What is the target, and how does the starting design sit on it? The target is elongation factor P from the bacterium Tropheryma whipplei, a protein that helps ribosomes join prolines. The binder is a 69-residue minibinder. Every structure and every verdict below is computed; nobody has measured whether any of these designs binds.

Target sequence: MASTSDIRNGVVLNINGQLNTVIEFQHVKPGKGGAFVRTKLKNILTGKVVDKTFNAGASVVLENVDRRDCTYLYRDADSFVFMDLADYDQIRLTASQVASAANYLSDNQKVVIATHNNAPLYVDLPPSVVLAVTHTEPGVQADRSTGGTKPATLETGYQIQVPLFITVGTRIRVDTRTGAYIGKA

Starting design: SEEALEQLETLLEQMRKSMENAQKVFELLLRMARRGEADAETFENYFEDMEEEAELFMKEMRKILRKLQ

Structure prediction before any mutation:
């Protein structure tokens, strides 16, 4: 039986069926009244941060969230299929669970999938990935374009801005948090 | 010809914007390095990118200058 004394940054609380990560906590003992714990909680699925206060000693439900090393296999319709590298179990995520990570998933891309009771929650990508350019215009043209970069389509279908020297077939490193070109591979 | 001069002006503006974007990438790489997500090889690749971009602009400039002769 867990209680507020078990609250630490990084633990996962189940509150009304929703999983929340503790990102801040503070034990408060006022001069009058009972002690309490203030928390900032981040909802694992929505990313929303809320403040919640617990009476000291109150029961809380801690959850175990497993982080599994996986590789991306394929997508079909609105589903993305991955394989756990330890036991070869296949894990299917919805497009909403994958979210913007879909822009960076190429065949065999290694990811971390967070699960709870074998139910998938979300996908974590490495800070950068290497992707091939499948389409981009020729470099500098003496026309009326004044851009310092140009659009390029990656093998995932995602379009980003790249330096003008980049050509079709180039493998490039892309920041998965911003979508920025950060170099050739 | 007047067309070639207009092309040089366009090329110069494009070079200026390319340099601005390159600076933004360098700033990102510095933030990544502070988090342990970039190393010396990352910065060496950035400098190689700068060299390739410069060669592209020099090649285009020489093509336009041949039209002035």
């Amino acid at each position: 039986m867990a209680s507020t004394s078990d609250i630490r940054n990084g633990v996962v609380l189940n509150i009304n069926g929703q999983l929340n990560t503790v990102i801040e906590f503070q034990h408060v003992k006022p001069g009058k009244g009972g002690a309490f714990v203030r928390t900032k909680l981040k909802n694992i699925l929505t990313g929303k941060v809320v403040d919640k206060t617990f009476n000291a000693g109150a029961s809380v439900v801690l959850e175990n969230v497993d982080r599994r090393d996986c590789t991306y296999l394929y997508r079909d319709a609105d589903s993305f299929v991955f394989m756990d590298l330890a036991d070869y179990d296949q894990i299917r995520l919805t497009a909403s669970q994958v979210a913007s990570a879909a822009n960076y998933l190429s065949d065999n891309q290694k990811v971390v999938i967070a699960t709870h009771n074998n139910a998938p929650l979300y996908v974590d990508l490495p800070p950068s990935v290497v992707l091939a350019v499948t389409h981009t215009e020729p470099g500098v043209q003496a026309d009326r374009s004044t851009g310092g970069t140009k659009p390029a389509t990656l093998e995932t279908g995602y379009q980003i801005q790249v330096p003008l020297f980049i050509t079709v077939g180039t493998r490039i490193r892309v920041d998965t948090r911003t979508g920025a070109y950060i170099g050739k591979a | 010809s007047e067309e070639a001069l207009e092309q040089l002006e366009t090329l110069l503006e494009q070079m200026r914007k390319s340099m601005e974007n390159a600076q933004k990438v360098f700033e990102l790489l510095l933030r990544m390095a502070r988090r342990g997500e970039a190393d010396a090889e990352t910065f060496e690749n950035y400098f190689e990118d700068m060299e390739e971009e410069a060669e592209l602009f020099m090649k285009e400039m020489r093509k336009i200058l041949r039209k002035l002769q």

The binder lays two helices, joined by a loop, across the target. In helix 1, binder residues Leu28, Leu29 and Met32 rest on the target's Ile182, while Gln14, Lys17 and Asn21 follow the loop from Val140 to Thr149. In helix 2, Leu56 and Phe57 cover Val140 and Leu164, and Glu53 lies against Leu164 and Phe165. Two salt bridges flank this greasy center: binder Glu37 with target Arg177, and binder Glu52 with target Lys184.

### Candidate 1: Glu52→Trp

What does Glu52→Trp do in helix 2?

Result: Predicted binding is much weaker, and the working design stays as it was. Glu52 touches the target's Phe165 and forms a salt bridge with Lys184. The model finds no reliable placement for the Trp variant. A likely reason is charge: Trp is large and aromatic, but it cannot pair with Lys184 as Glu does.

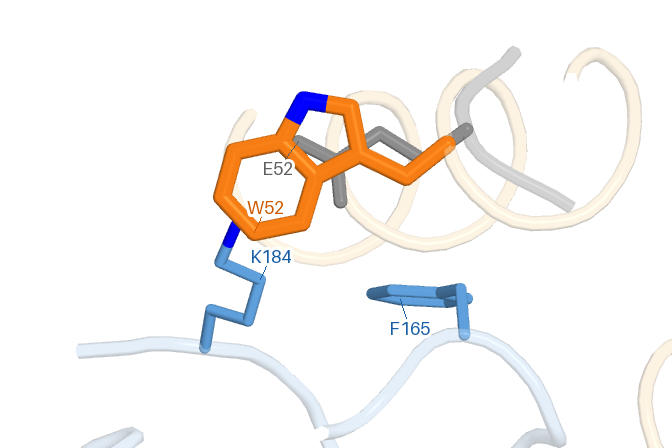
Glu52→Trp laid onto the earlier design's pose, with the old side chain in gray, the new one in orange and the target's Phe165 and Lys184 in blue. Each close-up shows one of several predicted models, with close polar atoms joined by dashes; some don't hold up in repeat predictions, and the text doesn't count them.

### Candidate 2: Leu56→Met

How does Leu56→Met, also in helix 2, compare?

Result: The calculation sees essentially no difference, so Leu56 is kept. Met56 covers the same target residues as Leu56: Val140, Leu164 and Phe165. That fits two side chains of similar size and greasiness. Elsewhere, hydrogen bonds from Gln14 and Glu53 to the target's backbone disappear, while Ser18 gains one to Gly148.

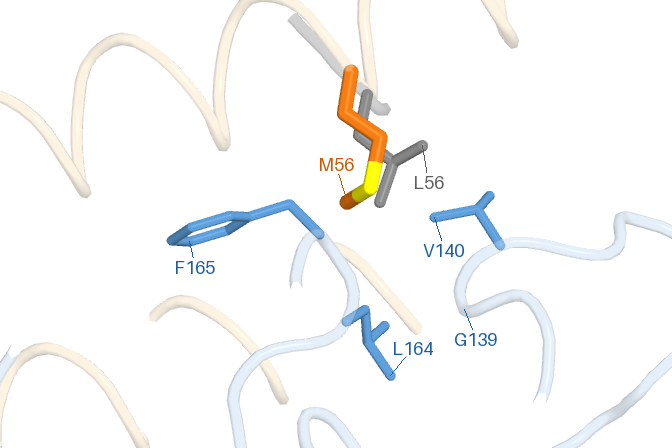
Leu56→Met beside the target's Gly139, Val140, Leu164 and Phe165.

### Candidate 3: Glu53→Asp

Can helix 2 take Glu53→Asp, which keeps the charge but shortens the side chain?

Result: This substitution is strongly disfavored by the calculation and is dropped. The Glu53 side chain hydrogen-bonds to the backbone of the target's Leu164 and Phe165 and lies against both. With Asp, the pose is no longer dependable. Perhaps the shorter side chain keeps its charge near this greasy patch without reaching the same partners.

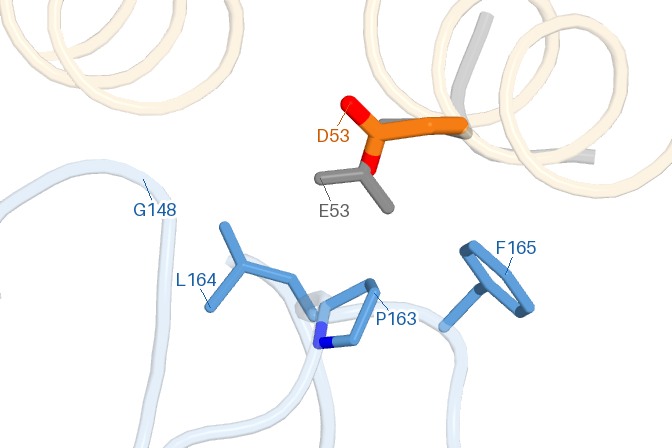
Glu53→Asp near the target's Gly148, Pro163, Leu164 and Phe165.

### Candidate 4: Gln14→Ser + Asn21→Gln + Val25→Phe

What if three positions along helix 1 change together: Gln14→Ser + Asn21→Gln + Val25→Phe?

Result: The predicted effect is strongly negative, and none of the three is carried forward. Gln14 touches Val140 and Leu164 and hydrogen-bonds to the backbone of Gly147; Asn21 meets Thr149; Val25 only grazes Tyr181 and Ile182. No convincing pose emerges for the triple variant. Ser is too short to copy Gln14's reach, which may contribute, but the three effects cannot be separated.

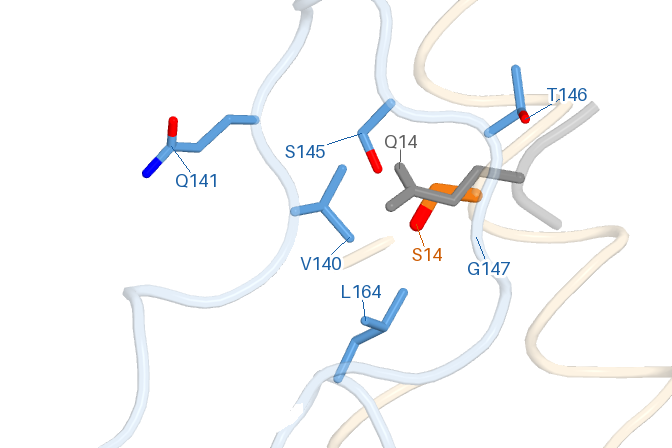
Gln14→Ser laid onto the earlier design's pose, near the target's Val140, Gln141, Ser145, Thr146, Gly147 and Leu164.

### Candidate 5: Glu37→Gln

In the loop between the helices, what does Glu37→Gln change?

Result: Predicted affinity is lower, so Glu37 stays. Glu37 forms a salt bridge with the target's Arg177 and also touches Pro127. Gln is nearly the same size but neutral, so the lost charge is the probable cause. The variant's own contacts cannot be read with confidence.

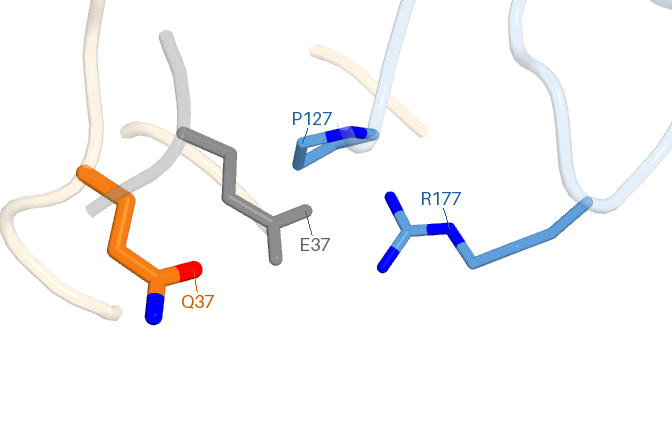
Glu37→Gln laid onto the earlier design's pose, with the target's Pro127 and Arg177.

### Candidate 6: Leu29→Val

How does helix 1 respond to Leu29→Val?

Result: The substitution is predicted to impair binding severely, and Leu29 remains. Leu29 sits on the target's Ile182. Val is just as greasy but smaller, so it probably fills less of the space there. The model does not settle on a clear pose for it.

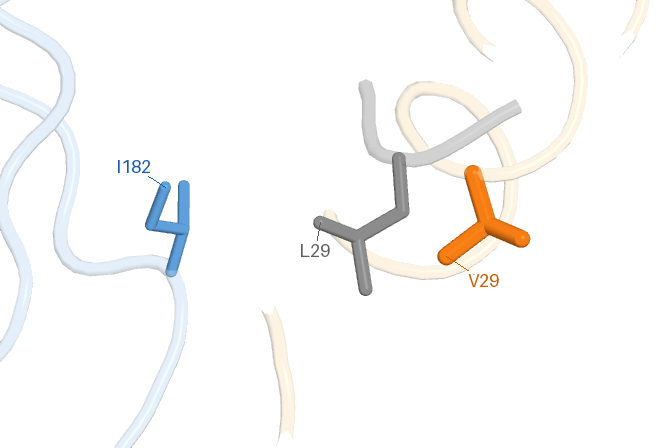
Leu29→Val laid onto the earlier design's pose, above the target's Ile182.

### Candidate 7: Glu13→Gln + Glu37→Tyr + Leu56→Ile

What follows from Glu13→Gln + Glu37→Tyr + Leu56→Ile, spread over helix 1, the loop and helix 2?

Result: Predicted binding is weaker, and all three substitutions are left behind. In the working design, Glu13 touches Thr146, Glu37 pairs with Arg177, and Leu56 covers Val140, Leu164 and Phe165. Tyr37 cannot supply the negative charge that Arg177 meets in Glu37, which may matter. The variant has no dependable pose, and the share of each substitution is unknown.

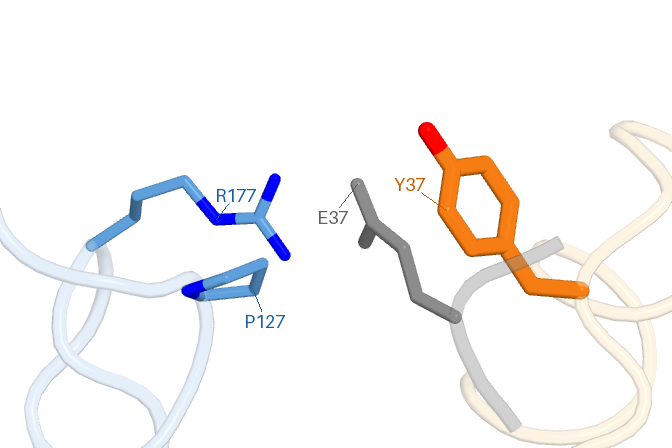
Glu37→Tyr laid onto the earlier design's pose, with the target's Pro127 and Arg177.

### Candidate 8: Asn21→Ile

Does Asn21→Ile, a polar-to-greasy swap in helix 1, suit the target?

Result: The calculation disfavors it by a wide margin, and Asn21 is kept. Asn21 rests against the target's Thr149. Ile brings bulk but no polar group, perhaps a poor match for this partly polar loop. No trustworthy placement is available to show what Ile21 touches.

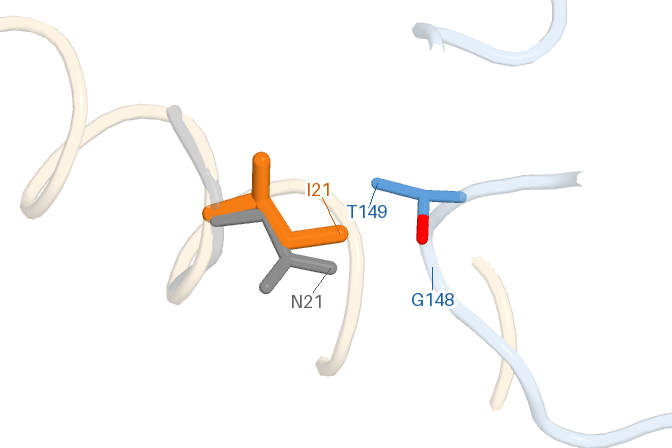
Asn21→Ile laid onto the earlier design's pose, near the target's Gly148 and Thr149.

### Candidate 9: Leu56→Val

At helix 2's greasy position, what does Leu56→Val do?

Result: Predicted affinity is far lower, and the working design keeps Leu56. Leu56 spans the target's Val140, Leu164 and Phe165. Val is smaller and probably cannot cover all three as well, whereas Met, closer to Leu in size, made no real difference. The Val variant's pose is uncertain.

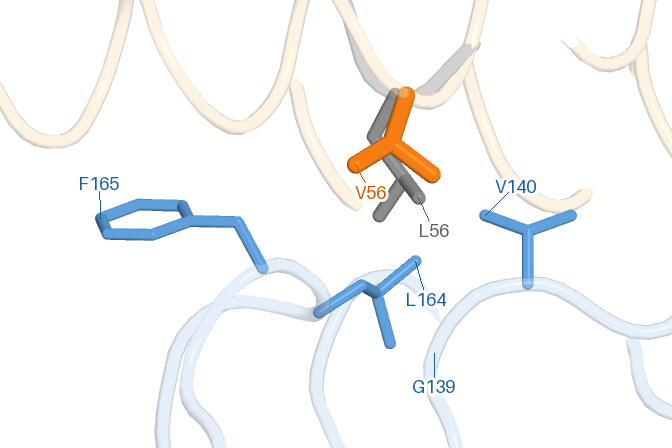
Leu56→Val laid onto the earlier design's pose, with the target's Gly139, Val140, Leu164 and Phe165.

### Candidate 10: Asn21→His

What does Asn21→His do at the helix 1 position facing Thr149?

Result: Predicted binding is stronger, and His21 joins the working design. It keeps the contact with the target's Thr149 and adds one with Pro163. His is larger than Asn yet still polar, a combination that may suit a spot between a threonine and a proline. Thr10 also picks up a contact with Ala142.

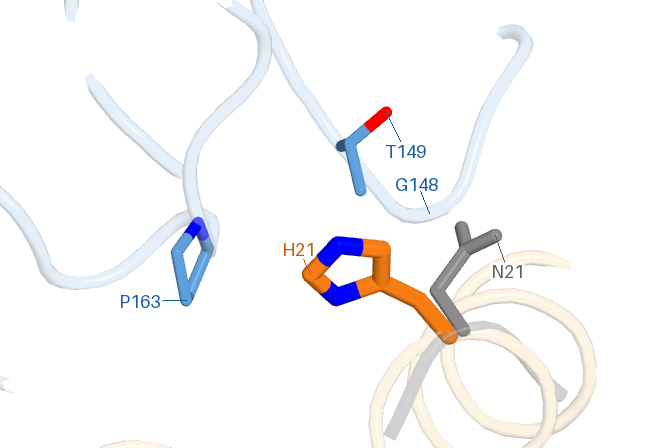
Asn21→His near the target's Gly148, Thr149 and Pro163.

### Candidate 11: Glu37→Val

With His21 in place, how does the loop take Glu37→Val?

Result: The predicted effect is strongly negative, so Glu37 stays again. Its salt bridge with the target's Arg177 and its contact with Pro127 are still present in the working design. Val carries no charge to answer Arg177, the likeliest reason for the drop. Its pose is not well defined.

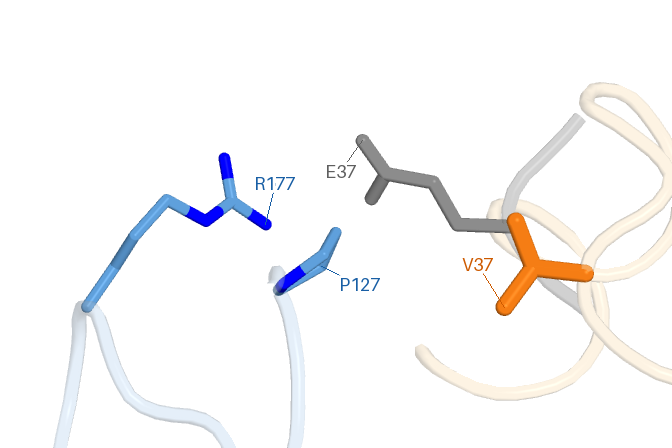
Glu37→Val near the target's Pro127 and Arg177.

### Candidate 12: Val25→Ala

What does trimming helix 1 with Val25→Ala do?

Result: This is predicted to impair binding heavily, and Val25 is retained. In the working design, Val25 rests on the target's Ile182. Ala is smaller and offers less greasy surface there, which plausibly hurts. The calculation gives no firm pose for the variant.

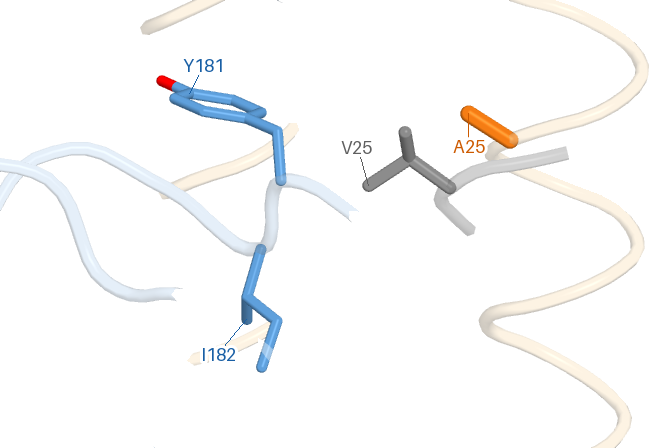
Val25→Ala near the target's Tyr181 and Ile182.

### Candidate 13: Glu53→Ala

Back in helix 2, what does Glu53→Ala do?

Result: The calculation favors it, and Ala53 is carried forward. Glu53 touches Pro163, Leu164 and Phe165 and hydrogen-bonds to the backbone of the last two; Ala53 keeps only the contact with Phe165. So the contact list alone does not explain the gain. One possibility is that a small, neutral residue avoids the cost of holding a charge against a greasy patch, which would also fit the poor showing of Asp.

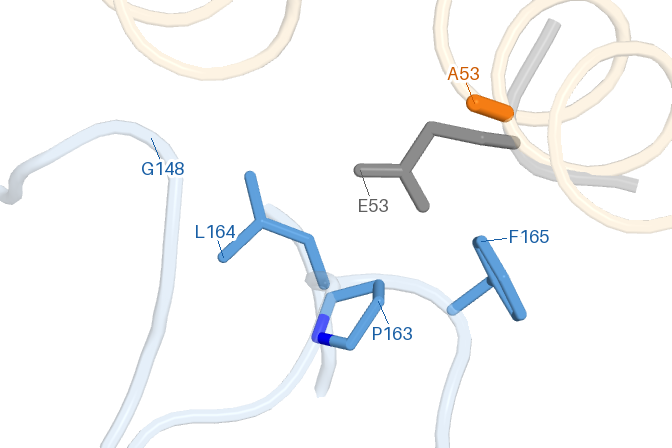
Glu53→Ala near the target's Gly148, Pro163, Leu164 and Phe165.

### Candidate 14: Leu30→Val

What does Leu30→Val do in helix 1?

Result: Predicted binding is much weaker, and Leu30 stays. Neither side chain has a steady contact with the target, so the interface does not explain the loss. Leu30 may instead help hold the binder's own helices together, but that is only a guess.

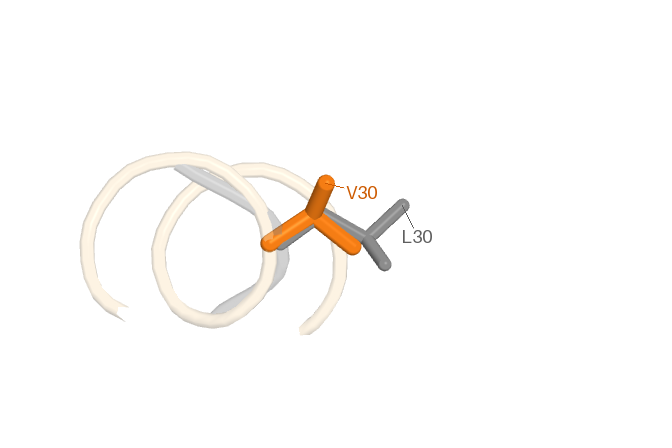
Leu30→Val, with no target residue close enough to be drawn.

### Candidate 15: Arg35→Gln

Near the end of helix 1, does Arg35→Gln matter?

Result: Predicted affinity is about unchanged, and Arg35 is kept. Arg35 sits near the target's Arg177, two positive charges side by side, while Gln35 only brushes it. Removing the like charge might be expected to help, but any such benefit seems too small to show.

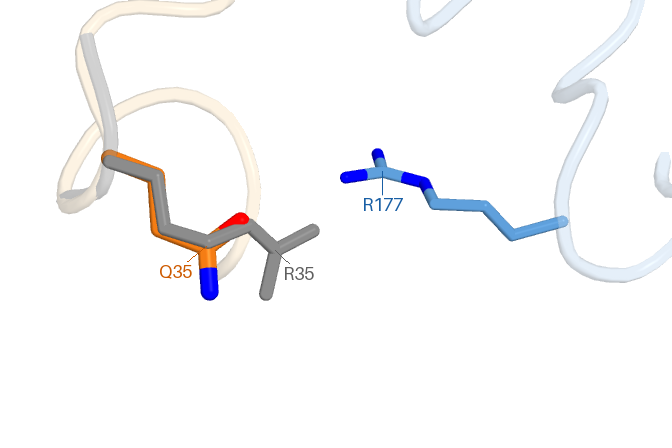
Arg35→Gln near the target's Arg177.

### Candidate 16: Thr10→Ile + Thr42→Met + Leu56→Tyr

What does the combination Thr10→Ile + Thr42→Met + Leu56→Tyr do, with one change in helix 1 and two in helix 2?

Result: Predicted binding is stronger, and all three enter the working design. Tyr56 still covers the target's Val140, Leu164 and Phe165, and its side chain adds a hydrogen bond to the backbone of Val140. Met42 settles on Arg173, where Thr42 had only grazed Ile182. Ile10 has no steady contact, and Leu28 loses Asp175. Tyr's size and polar hydroxyl offer a plausible reason, but no single substitution can claim the gain.

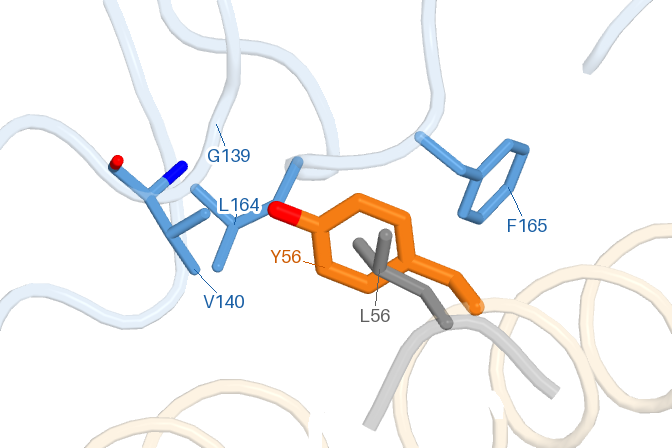
Leu56→Tyr near the target's Gly139, Val140, Leu164 and Phe165.

### Candidate 17: Ser18→Met

What does Ser18→Met do in helix 1?

Result: The substitution is strongly disfavored by the calculation, and Ser18 stays. Ser18 grazes the target's Gly148; Met18 reaches Pro163 instead. Meanwhile His21 loses Pro163, Leu29 loses Ile182 and Phe57 loses Leu164, although Leu28 regains Asp175 and Ile182. The larger side chain probably crowds its neighbors.

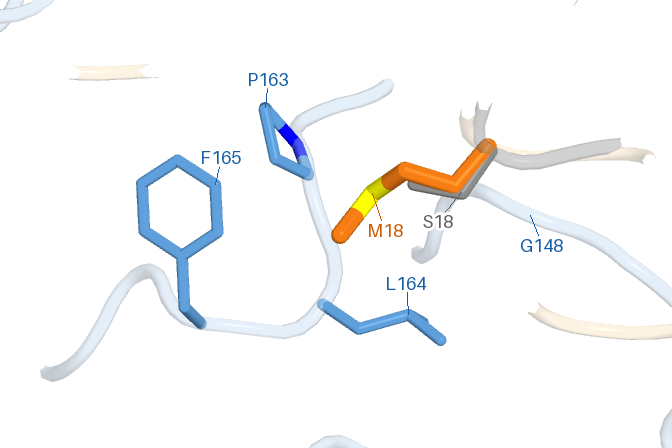
Ser18→Met near the target's Gly148, Pro163, Leu164 and Phe165.

### The final design

Which design comes out ahead? It is the working design with Thr10→Ile, Asn21→His, Thr42→Met, Glu53→Ala and Leu56→Tyr, predicted to bind far more strongly than the start.

Final design: SEEALEQLEILLEQMRKSMEHAQKVFELLLRMARRGEADAEMFENYFEDMEEAAEYFMKEMRKILRKLQ

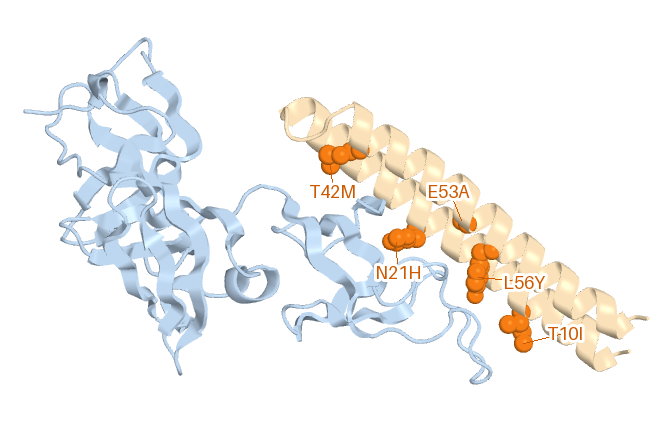
The whole final complex, with the target in pale blue, the binder in pale orange and the side chains that differ from the start as orange spheres.

### What this target wants

What do the predictions favor in a binder for this face of elongation factor P? First, a greasy ridge on helix 1 over the target's Ile182. Val25, Leu29 and Met32 supply it, and trimming either Val25 or Leu29 is costly. Leu30 should also stay, though its role is not visible at the interface.

Second, negative charge at the flanks. Glu37 faces Arg177, and every replacement tried there lowers the prediction, although Tyr came with other changes. Glu52 faces Lys184, and Trp is a poor substitute. Asp49, which hydrogen-bonds to Tyr181, was never varied.

Third, a side chain at position 56 big enough to cover Val140, Leu164 and Phe165. Leu and Met are about equal, Val is much worse, and Ile appears only in a losing combination. Tyr looks promising, but it arrived together with Ile10 and Met42, so its own share is unproven.

Fourth, a fitted edge along the loops. His at position 21 is favored beside Thr149 and Pro163, whereas Ile is not. Position 53 prefers a small, neutral Ala to Glu, and Asp does badly. Position 18 should stay small, since Met there disturbs neighboring contacts. Position 35 tolerates either Arg or Gln.

What to avoid, then, is shortening the greasy residues, neutralizing the acids that face Arg177 and Lys184, and forcing bulk in beside Gly148.